# An antibody against a helix and strand of phosphoribosylanthranilate isomerase

The surface this binder covers is mainly a helix and a neighboring strand, rich in arginine and interspersed with acidic and nonpolar side chains. It belongs to N-(5'-phosphoribosyl)anthranilate isomerase from Rhodobacterales, and the sequence may represent a single domain. The binder is an antibody Fv.

Target sequence: MPLPLPAPDANLKSLPVGPFGPAPTNPGWAAALFDSRAARKGGILRRAVRDVDREIGRAAFLDEVRKRGFHCLECAGQFIIICNAGQIRIVC

Starting design: VH: EVKLVESGGGLVQPGGSLRLSCATSGFTSKYDHSAWVRQPPGKALEWLAFIESEFDDGTTDYSASVKGRFTISRDNSQSILYLQMNTLRAEDSATYYCARSDEGSNGLIYWGQGTLVTVSA VL: QVLMTQTPLSLPVSLGDQASISCRSSQSSVDSNGKTFYEWYLQKPGQSPKLLIYKVSNRFSGVPDRFSGSGSGTDFTLKISRVEAEDLGVYYCFQDSVDTDTFGGGTKLEIK

Modelled complex:
């Protein structure tokens, strides 16, 4: 699992310096996700819940989805993110 | 360490076809995206095509200069990116680079060393 | 199609000089949040390009702080506060537009 380490290569293969674990969550991860070409076209993205939890945290991620007016479904350990405000209808 | 290696370049006649391959080794994010970029000798970089990860529906896009003639595709099981080039023209002669983003950035941060394509009678 | 005009085409400098490279797009591709996706790449002689700046002003990991990007609308600038020998090469701006991606024509940074 990659950690968001500083640019000066602070010992990438080891735990962060000190006993407190990795650097704070990567807020840029959510920005990169929603800045993707697919998201900007109003597409549908899939992200593993485990990856979301690791990179930004569930609550912060869902806040990013809500503030954009997008939709998020969870199924079988994956988030399905609909990057548009279109009406959702469950047909089966 | 991420490495990209292009192959499949060479000499081809106008109207011909080539398929370029880009093999990826090392750890890469499953959410990254990939592109093909070319550079004619002594000229500027030209973006050609883009493909999103399968988790972003594998969306593709093309520059106007190659749309309808070139097809970008990916075999995720073998970590190989392809560029099928049909109806080649002299102006398609260039070094072709594959490039790939990384998780957390939308920019192209991994680049191969390029493969030369020469379209000449 | 978006045209990206880079100036100057060639920028001769002495080591230690400040350098400034301009990029202008023919139309703005601002997303619904007011963001533009401009990047800067450096291609050193005989090498593949490498990313310097993304989303107008963000330095990619490992890029020295003497590089800075700025701009808005259709006008964007890359500045190098003190040019070093390792900075020589051709600089390209790039617009990541949802409908069209375009490199600029390049600016060669070279020694006077």
């Amino acid at each position: 699992m990659p950690l968001p380490l500083p640019a000066p290569d602070a010992n990438l293969k080891s735990l962060p310096v000190g006993p407190f674990g990795p650097a704070p969550t990567n807020p840029g991860w959510a920005a990169a996700l929603f800045d993707s070409r697919a998201a900007r076209k109003g597409g549908i993205l899939r992200r593993a819940v485990r990856d979301v939890d690791r990179e930004i945290g569930r609550a912060a991620f869902l806040d990013e989805v809500r503030k954009r007016g997008f939709h998020c479904l969870e199924c079988a350990g994956q988030f399905i993110i609909i990057c548009n405000a279109g009406q959702i209808r469950i047909v089966c | 360490e991420v490495k990209l290696v292009e192959s499949g370049g060479g000499l081809v006649q106008p109207g011909g076809s080539l398929r370029l391959s880009c093999a990826t080794s090392g750890f890469t994010s499953k959410y990254d995206h990939s592109a093909w970029v070319r550079q004619p000798p002594g000229k500027a970089l030209e973006w050609l095509a883009f493909i999103e990860s399968e988790f972003d529906d594998g969306t593709t896009d093309y520059s106007a200069s190659v749309k309808g003639r070139f097809t970008i595709s990916r075999d995720n099981s073998q970590s190989i990116l392809y560029l099928q080039m049909n109806t080649l023209r002299a102006e398609d002669s260039a070094t072709y680079y594959c490039a790939r983003s990384d998780e957390g950035s939308n920019g192209l941060i991994y680049w191969g060393q390029g493969t030369l394509v020469t379209v000449s009678a | 199609q978006v045209l990206m005009t880079q100036t100057p085409l060639s920028l001769p400098v002495s080591l230690g000089d400040q350098a400034s490279i301009s990029c202008r797009s023919s139309q703005s591709s601002v997303d619904s949040n007011g963001k533009t996706f401009y990047e800067w790449y450096l291609q050193k002689p005989g090498q593949s390009p490498k990313l310097l700046i993304y989303k107008v002003s963000n330095r990619f990991s490992g890029v020295p702080d003497r590089f800075s990007g700025s701009g808005s609308g259709t006008d964007f600038t890359l500045k190098i506060s003190r040019v070093e020998a390792e900075d020589l090469g051709v600089y390209y701006c790039f617009q990541d537009s949802v409908d069209t991606d375009t490199f600029g024509g390049g600016t060669k940074l070279e020694i006077k």

Every structure and binding outcome here comes from prediction, and none has been measured. Binder residues carry the label VH or VL, while unlabeled residues belong to the target. Numbering runs sequentially along each chain rather than following an antibody scheme. Each mutant is compared with the working design, the best one so far.

## CDR-H1 and CDR-H2 along the strand

The VH Y31T mutant is predicted to leave the binder far less able to bind the target. The tyrosine lies against R47 and D51 and hydrogen bonds to D51 and the backbone of A48. Threonine also has a hydroxyl, but probably cannot replace the ring's reach and packing surface. The mutant cannot be placed reliably on the target, so its contacts are unknown. The tyrosine stays.

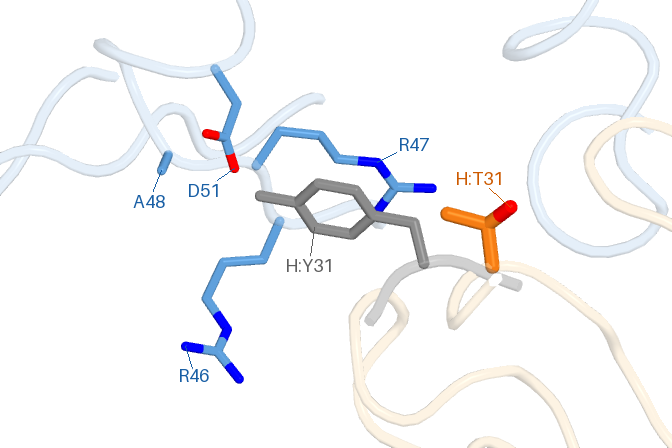
VH Y31T is shown with the old side chain in gray, the new one in orange, and target R46, R47, A48 and D51 in blue. Each close-up shows one of several predicted models, with close polar atoms joined by dashes; a bond that most other predictions lack is treated as absent in the text.

Should VH D56E/G104R and VL V98A be made, recognition of the target is expected to continue much as before. VH E56 keeps the aspartate's salt bridge to R47 and its contact with L45, exchanging A38 packing for a hydrogen bond to S36. VH R104 hydrogen bonds to N26, where glycine only grazed A32, and VL A98 comes just within reach of R37 and K41. Meanwhile VH E52 stops packing against A38, and VL D96 loses its backbone hydrogen bond to R40. Gains and losses may cancel, and the swaps are not kept.

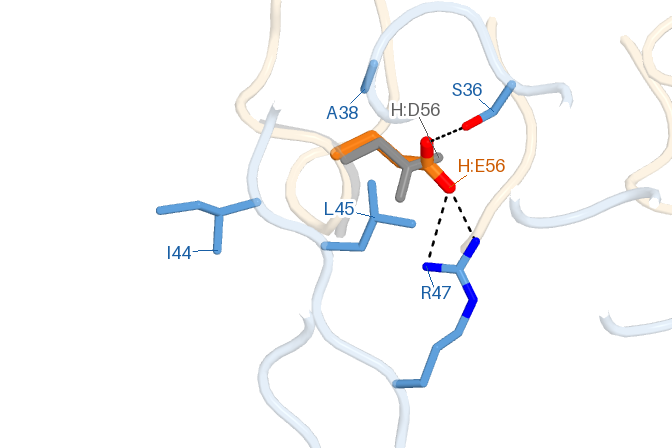
VH D56E is shown with target S36, A38, L45 and R47.

With VH E52A/F55G/D56N, the binder's predicted affinity falls. VH A52 cannot make the glutamate's hydrogen bond to the A38 backbone. VH G55 still pairs with the R46 backbone and adds a bond to R47, but has no ring to lay against R46. VH N56 holds R47 by a hydrogen bond instead of a salt bridge. The binder shifts, and VH Y31 lets go of A48 and D51. No single swap can be blamed, and all are dropped.

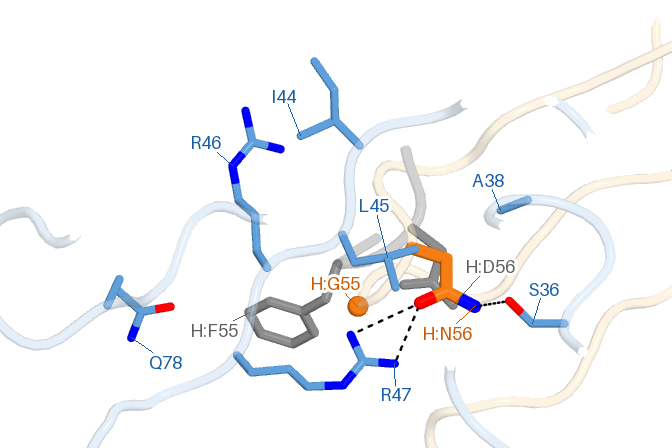
VH D56N and VH F55G appear with target A38, L45, R46 and R47.

For VH D56Y/T59P with VL F37Q, the computed verdict is unfavorable. VH Y56 leaves the aspartate's site by A38, L45 and R47 for A32, L33 and S36 on the helix. VH P59 gains a contact with A38, while VL Q37 keeps the phenylalanine's contact with R40 but loses D35. As the binder moves, VH K30 and VH Y31 lose contacts too. A ring at VH 56 may be too bulky for the original site, though the other swaps could contribute. The starting design remains the working design.

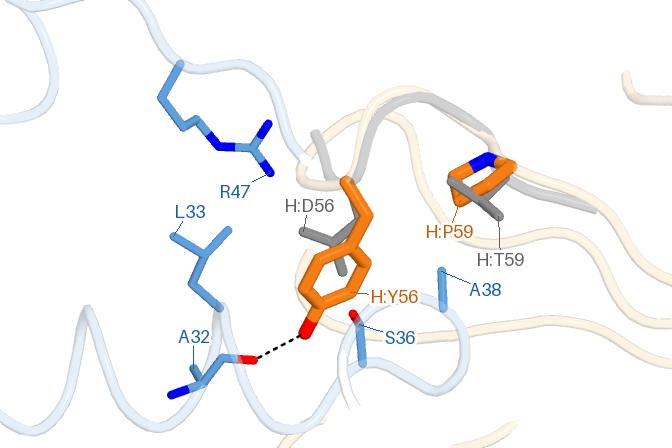
VH D56Y/T59P is shown near target A32, L33, S36, A38 and R47, with the old binder laid onto the new pose.

## The VH loops across helix and strand

When VH K30N/H33D/N106Q is introduced into the working design, modelled binding improves. The contacts at these positions do not explain why. VH N30 gives up the lysine's salt bridge to D51, VH Q106 gives up a hydrogen bond to the A32 backbone, and VH D33 only brushes R37. Elsewhere, the VH F55 backbone gains a hydrogen bond to R47 and VH D57 gains one to the I44 backbone, while VH E52 loses its bond to A38. A more negative binder may suit this basic surface. All three swaps are carried forward.

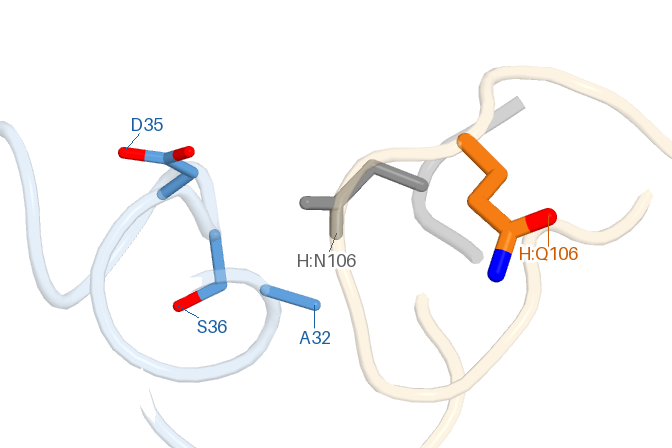
VH N106Q is shown with target A32, D35 and S36.

What VH F55G/D56N/E103P does to predicted binding is reduce it sharply. VH G55 keeps the backbone bonds to R46 and R47 but loses the ring's packing, and VH N56 again turns the R47 salt bridge into a hydrogen bond. VH E103 had rested against W29, whereas proline only skims D35 and S36. The binder changes position, and VH D57 loses its bond to I44. Proline may distort CDR-H3, although this mutant cannot separate the causes. The working design stands.

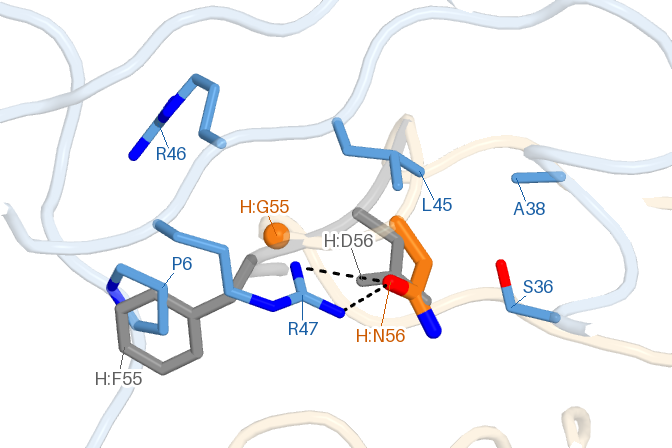
VH F55G/D56N appears with target L45, R46 and R47, with the old binder superimposed on the new pose.

The mutant combining VH F55G with VL S32K/T100Y is expected to be less able to bind the target. This time VH G55 loses all steady contact, including the backbone bonds to R46 and R47, and VH D57 releases I44. VL K32 loses the serine's faint touch on R40, and VL 100 makes no lasting contact as either residue. The contacts suggest that the phenylalanine helps seat CDR-H2 on the strand, though an added lysine near R40 could also be unwelcome. None of these swaps is kept.

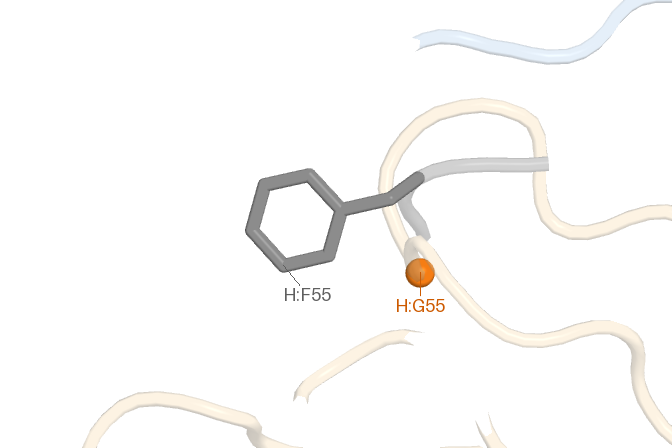
VH F55G is shown with the old binder laid onto the new pose and no target residue near enough to draw.

Should VH D33Q/F50Q/E103W be made, recognition of the target is predicted to deteriorate. VH W103 keeps the contact with W29 and adds L33. VH Q50 still lies against R37, without an aromatic face to offer it, and VH Q33 loses the aspartate's charge and slight contact with that arginine. VH D61 and VL D96 gain salt bridges to R37, but CDR-H2 loses the bonds from VH F55 to R47 and VH D57 to I44. Extra contact on the helix apparently fails to offset these losses, and the mutant is set aside.

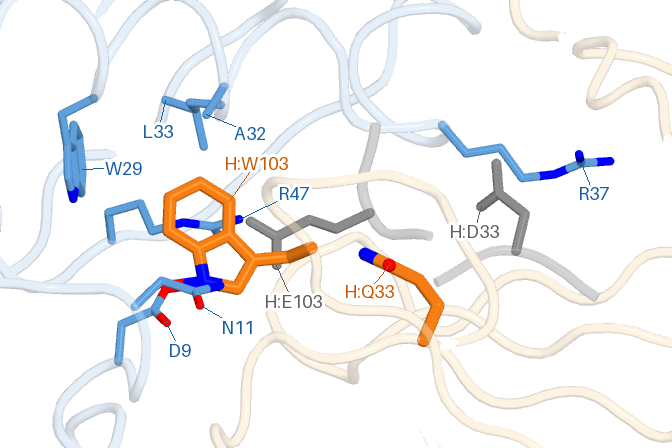
VH E103W and VH D33Q appear with target W29, L33, R37 and R47.

With VH D56N/G104F and VL S97T, the computed affinity rises. Where glycine merely skirted the helix, VH F104 covers W29, A32 and L33, a nonpolar patch well suited to an aromatic ring. VH N56 keeps L45, leaves A38 and holds R47 by a hydrogen bond, while VL T97 stays as marginal to R40 as the serine was. VH E52 and VH D61 gain salt bridges to R37. Burying the patch is a plausible source of the gain, but the swaps are not tested separately. All three enter the working design.

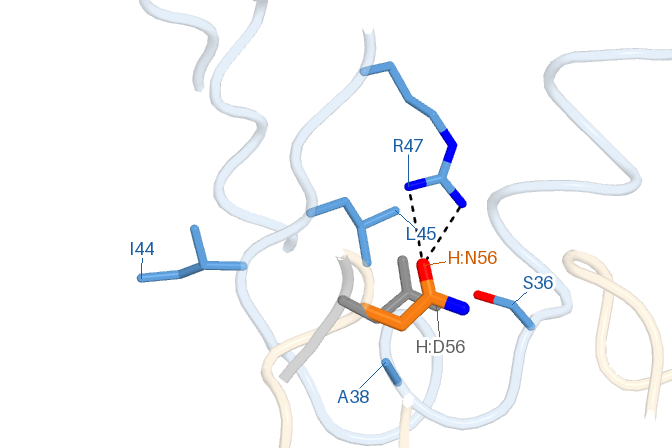
VH D56N is shown with target S36, A38, L45 and R47.

Looking at VH D57G, the predicted binding verdict is favorable. The aspartate had packed against G43 and I44 and hydrogen bonded to the I44 backbone, whereas glycine hardly reaches I44. VH E52 also loses its contacts with R37 and A38, so the contacts do not account for the gain. Glycine may let CDR-H2 turn with less strain, or spare it the cost of partly burying a charge. The swap is carried forward.

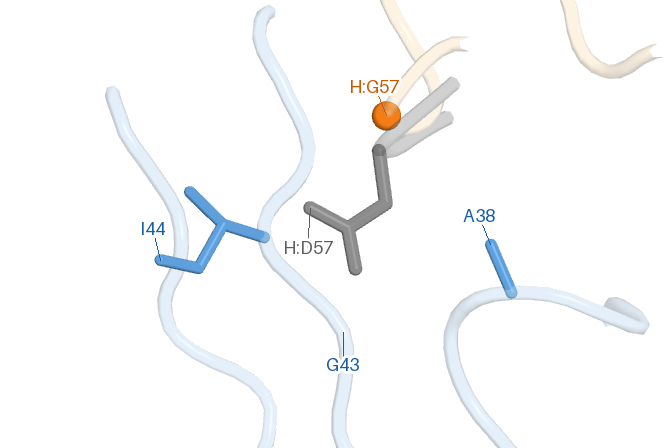
VH D57G appears beside target A38, G43 and I44.

## Around target R47

When VH E103P is introduced alone, modelled binding is greatly weakened. In the working design, VH E103 now forms a salt bridge with R47, and proline replaces this with packing against A32. The binder shifts, and VH Y31 loses its hydrogen bonds to A48 and D51. The lost charge probably matters. However, this swap also accompanies a large drop in the earlier design where the glutamate rests on W29, so proline's rigid backbone may be a problem in itself. The glutamate stays.

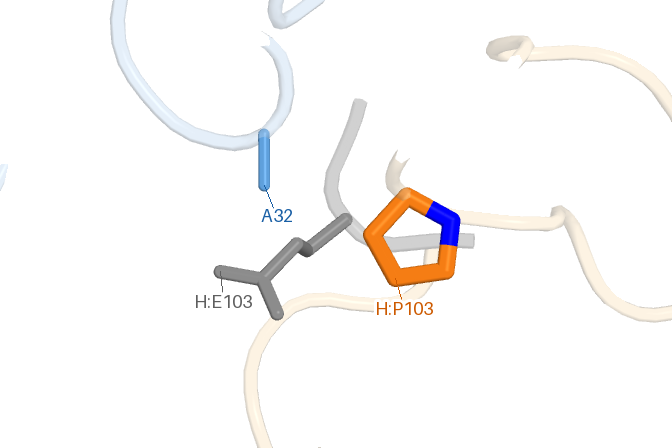
VH E103P is shown beside target A32, with the old binder laid onto the new pose.

The predicted effect of VH N56F on binding is to reduce it severely. Asparagine fits against L45 and hydrogen bonds to R47. The phenylalanine side chain is larger and cannot make that bond, and no dependable model of the complex emerges. Since aspartate, glutamate and asparagine all engage R47 while tyrosine ends up elsewhere, this site seems to prefer a polar, nonaromatic partner for the arginine. The asparagine is retained.

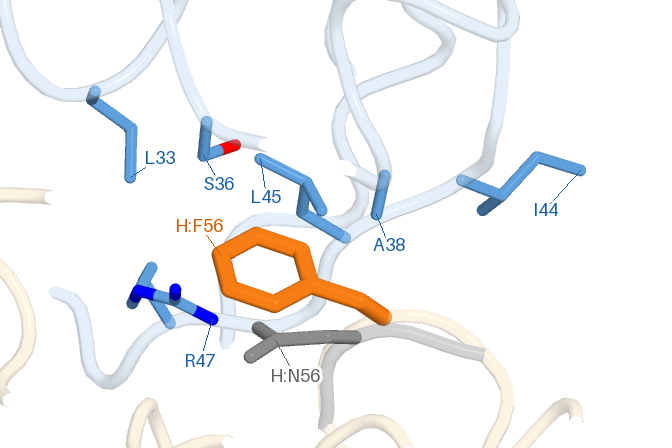
VH N56F is laid onto the earlier design's pose, with target S36, A38, L45 and R47.

The mutant carrying VH E103P and VL F60A/T100Y is expected to be much less able to bind the target. Proline again forfeits the R47 salt bridge, this time settling against G28, A31 and A32. The binder is displaced, with VH Y31 leaving R47, A48 and D51 for G28, W29 and A32. Neither VL position has a steady contact before or after, and the proline's effect on its own seems enough to explain the result. The working design is unchanged.

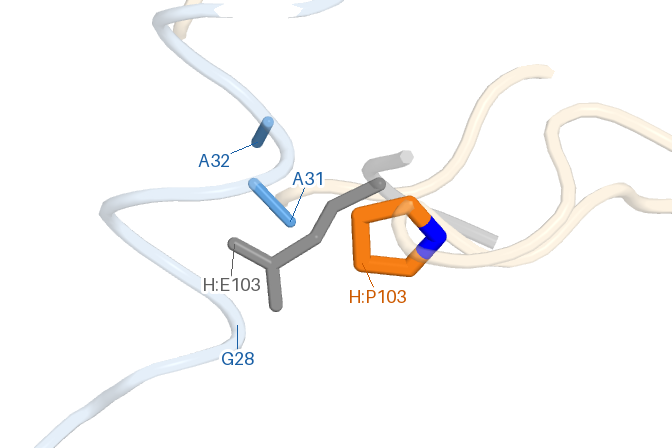
VH E103P appears with target G28, A31 and A32, with the old binder superimposed on the new pose.

## Around target R37

Should VL D101E be made, recognition of the target is predicted to continue essentially unaltered. Either acid forms a salt bridge with R37. Nearby, VH E52 gains a bridge to R37, while VL D96 loses its own and VH D61 loses one to K41. This charged cluster appears able to rearrange around a slightly longer side chain. The aspartate is kept.

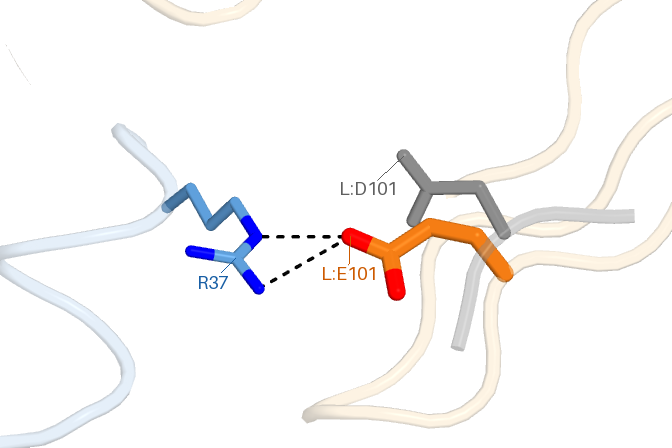
VL D101E is shown with target R37.

With VH F55G/E103P/S105T, the modelled affinity falls steeply. VH G55 keeps its backbone bonds but no longer covers R46, and VH P103 loses the R47 salt bridge. VH S105 had nestled against S36 and R37 and hydrogen bonded to the R37 backbone, whereas threonine only grazes P8. The binder shifts, and VH F104 comes away from W29 and L33. Proline alone could explain a large loss, so the cost of the other swaps is uncertain. None is adopted.

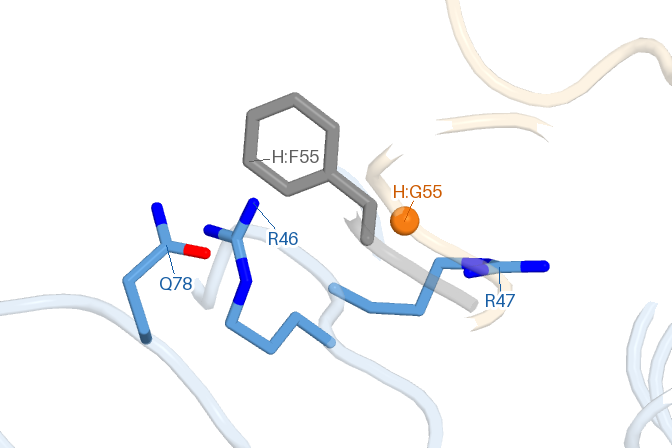
VH F55G is shown with target R46, R47 and Q78.

## The whole interface

The best design overall carries VH K30N/H33D/D56N/D57G/G104F/N106Q and VL S97T. It is predicted to bind far better than the starting design, and its interface is modelled with confidence.

Final design: VH: EVKLVESGGGLVQPGGSLRLSCATSGFTSNYDDSAWVRQPPGKALEWLAFIESEFNGGTTDYSASVKGRFTISRDNSQSILYLQMNTLRAEDSATYYCARSDEFSQGLIYWGQGTLVTVSA VL: QVLMTQTPLSLPVSLGDQASISCRSSQSSVDSNGKTFYEWYLQKPGQSPKLLIYKVSNRFSGVPDRFSGSGSGTDFTLKISRVEAEDLGVYYCFQDTVDTDTFGGGTKLEIK

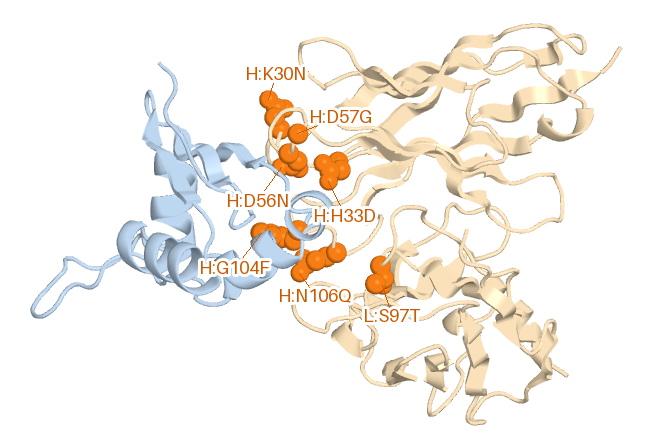
The final complex is shown with the target in pale blue, the binder in pale orange, and side chains that differ from the start as orange spheres.

Along the strand, the predictions favor a binder that surrounds R47: tyrosine at VH 31, reaching on to A48 and D51, a polar hydrogen bond acceptor such as asparagine at VH 56, and glutamate at VH 103. They also favor phenylalanine at VH 55 against R46, and glycine over aspartate at VH 57, even though it touches less of the target.

On the helix, the favored design lays an aromatic VH 104 over W29, A32 and L33, and meets R37 with phenylalanine at VH 50 and serine at VH 105. Acids at VH 52, VH 61, VL 96 and VL 101 pair with the basic group of R37, R40 and K41, and either acid serves at VL 101. Lysines at VL 35 and VL 55 pair with D35, beside the ring of VL F37. Most of these roles rest on modelled contacts rather than isolated swaps.

The predictions argue most directly against threonine at VH 31, a bulky ring at VH 56 and proline at VH 103. Glycine at VH 55 also fares poorly, though it is only tried alongside other swaps. New contacts on the helix are favored only in designs where CDR-H1 and CDR-H2 stay seated on the strand.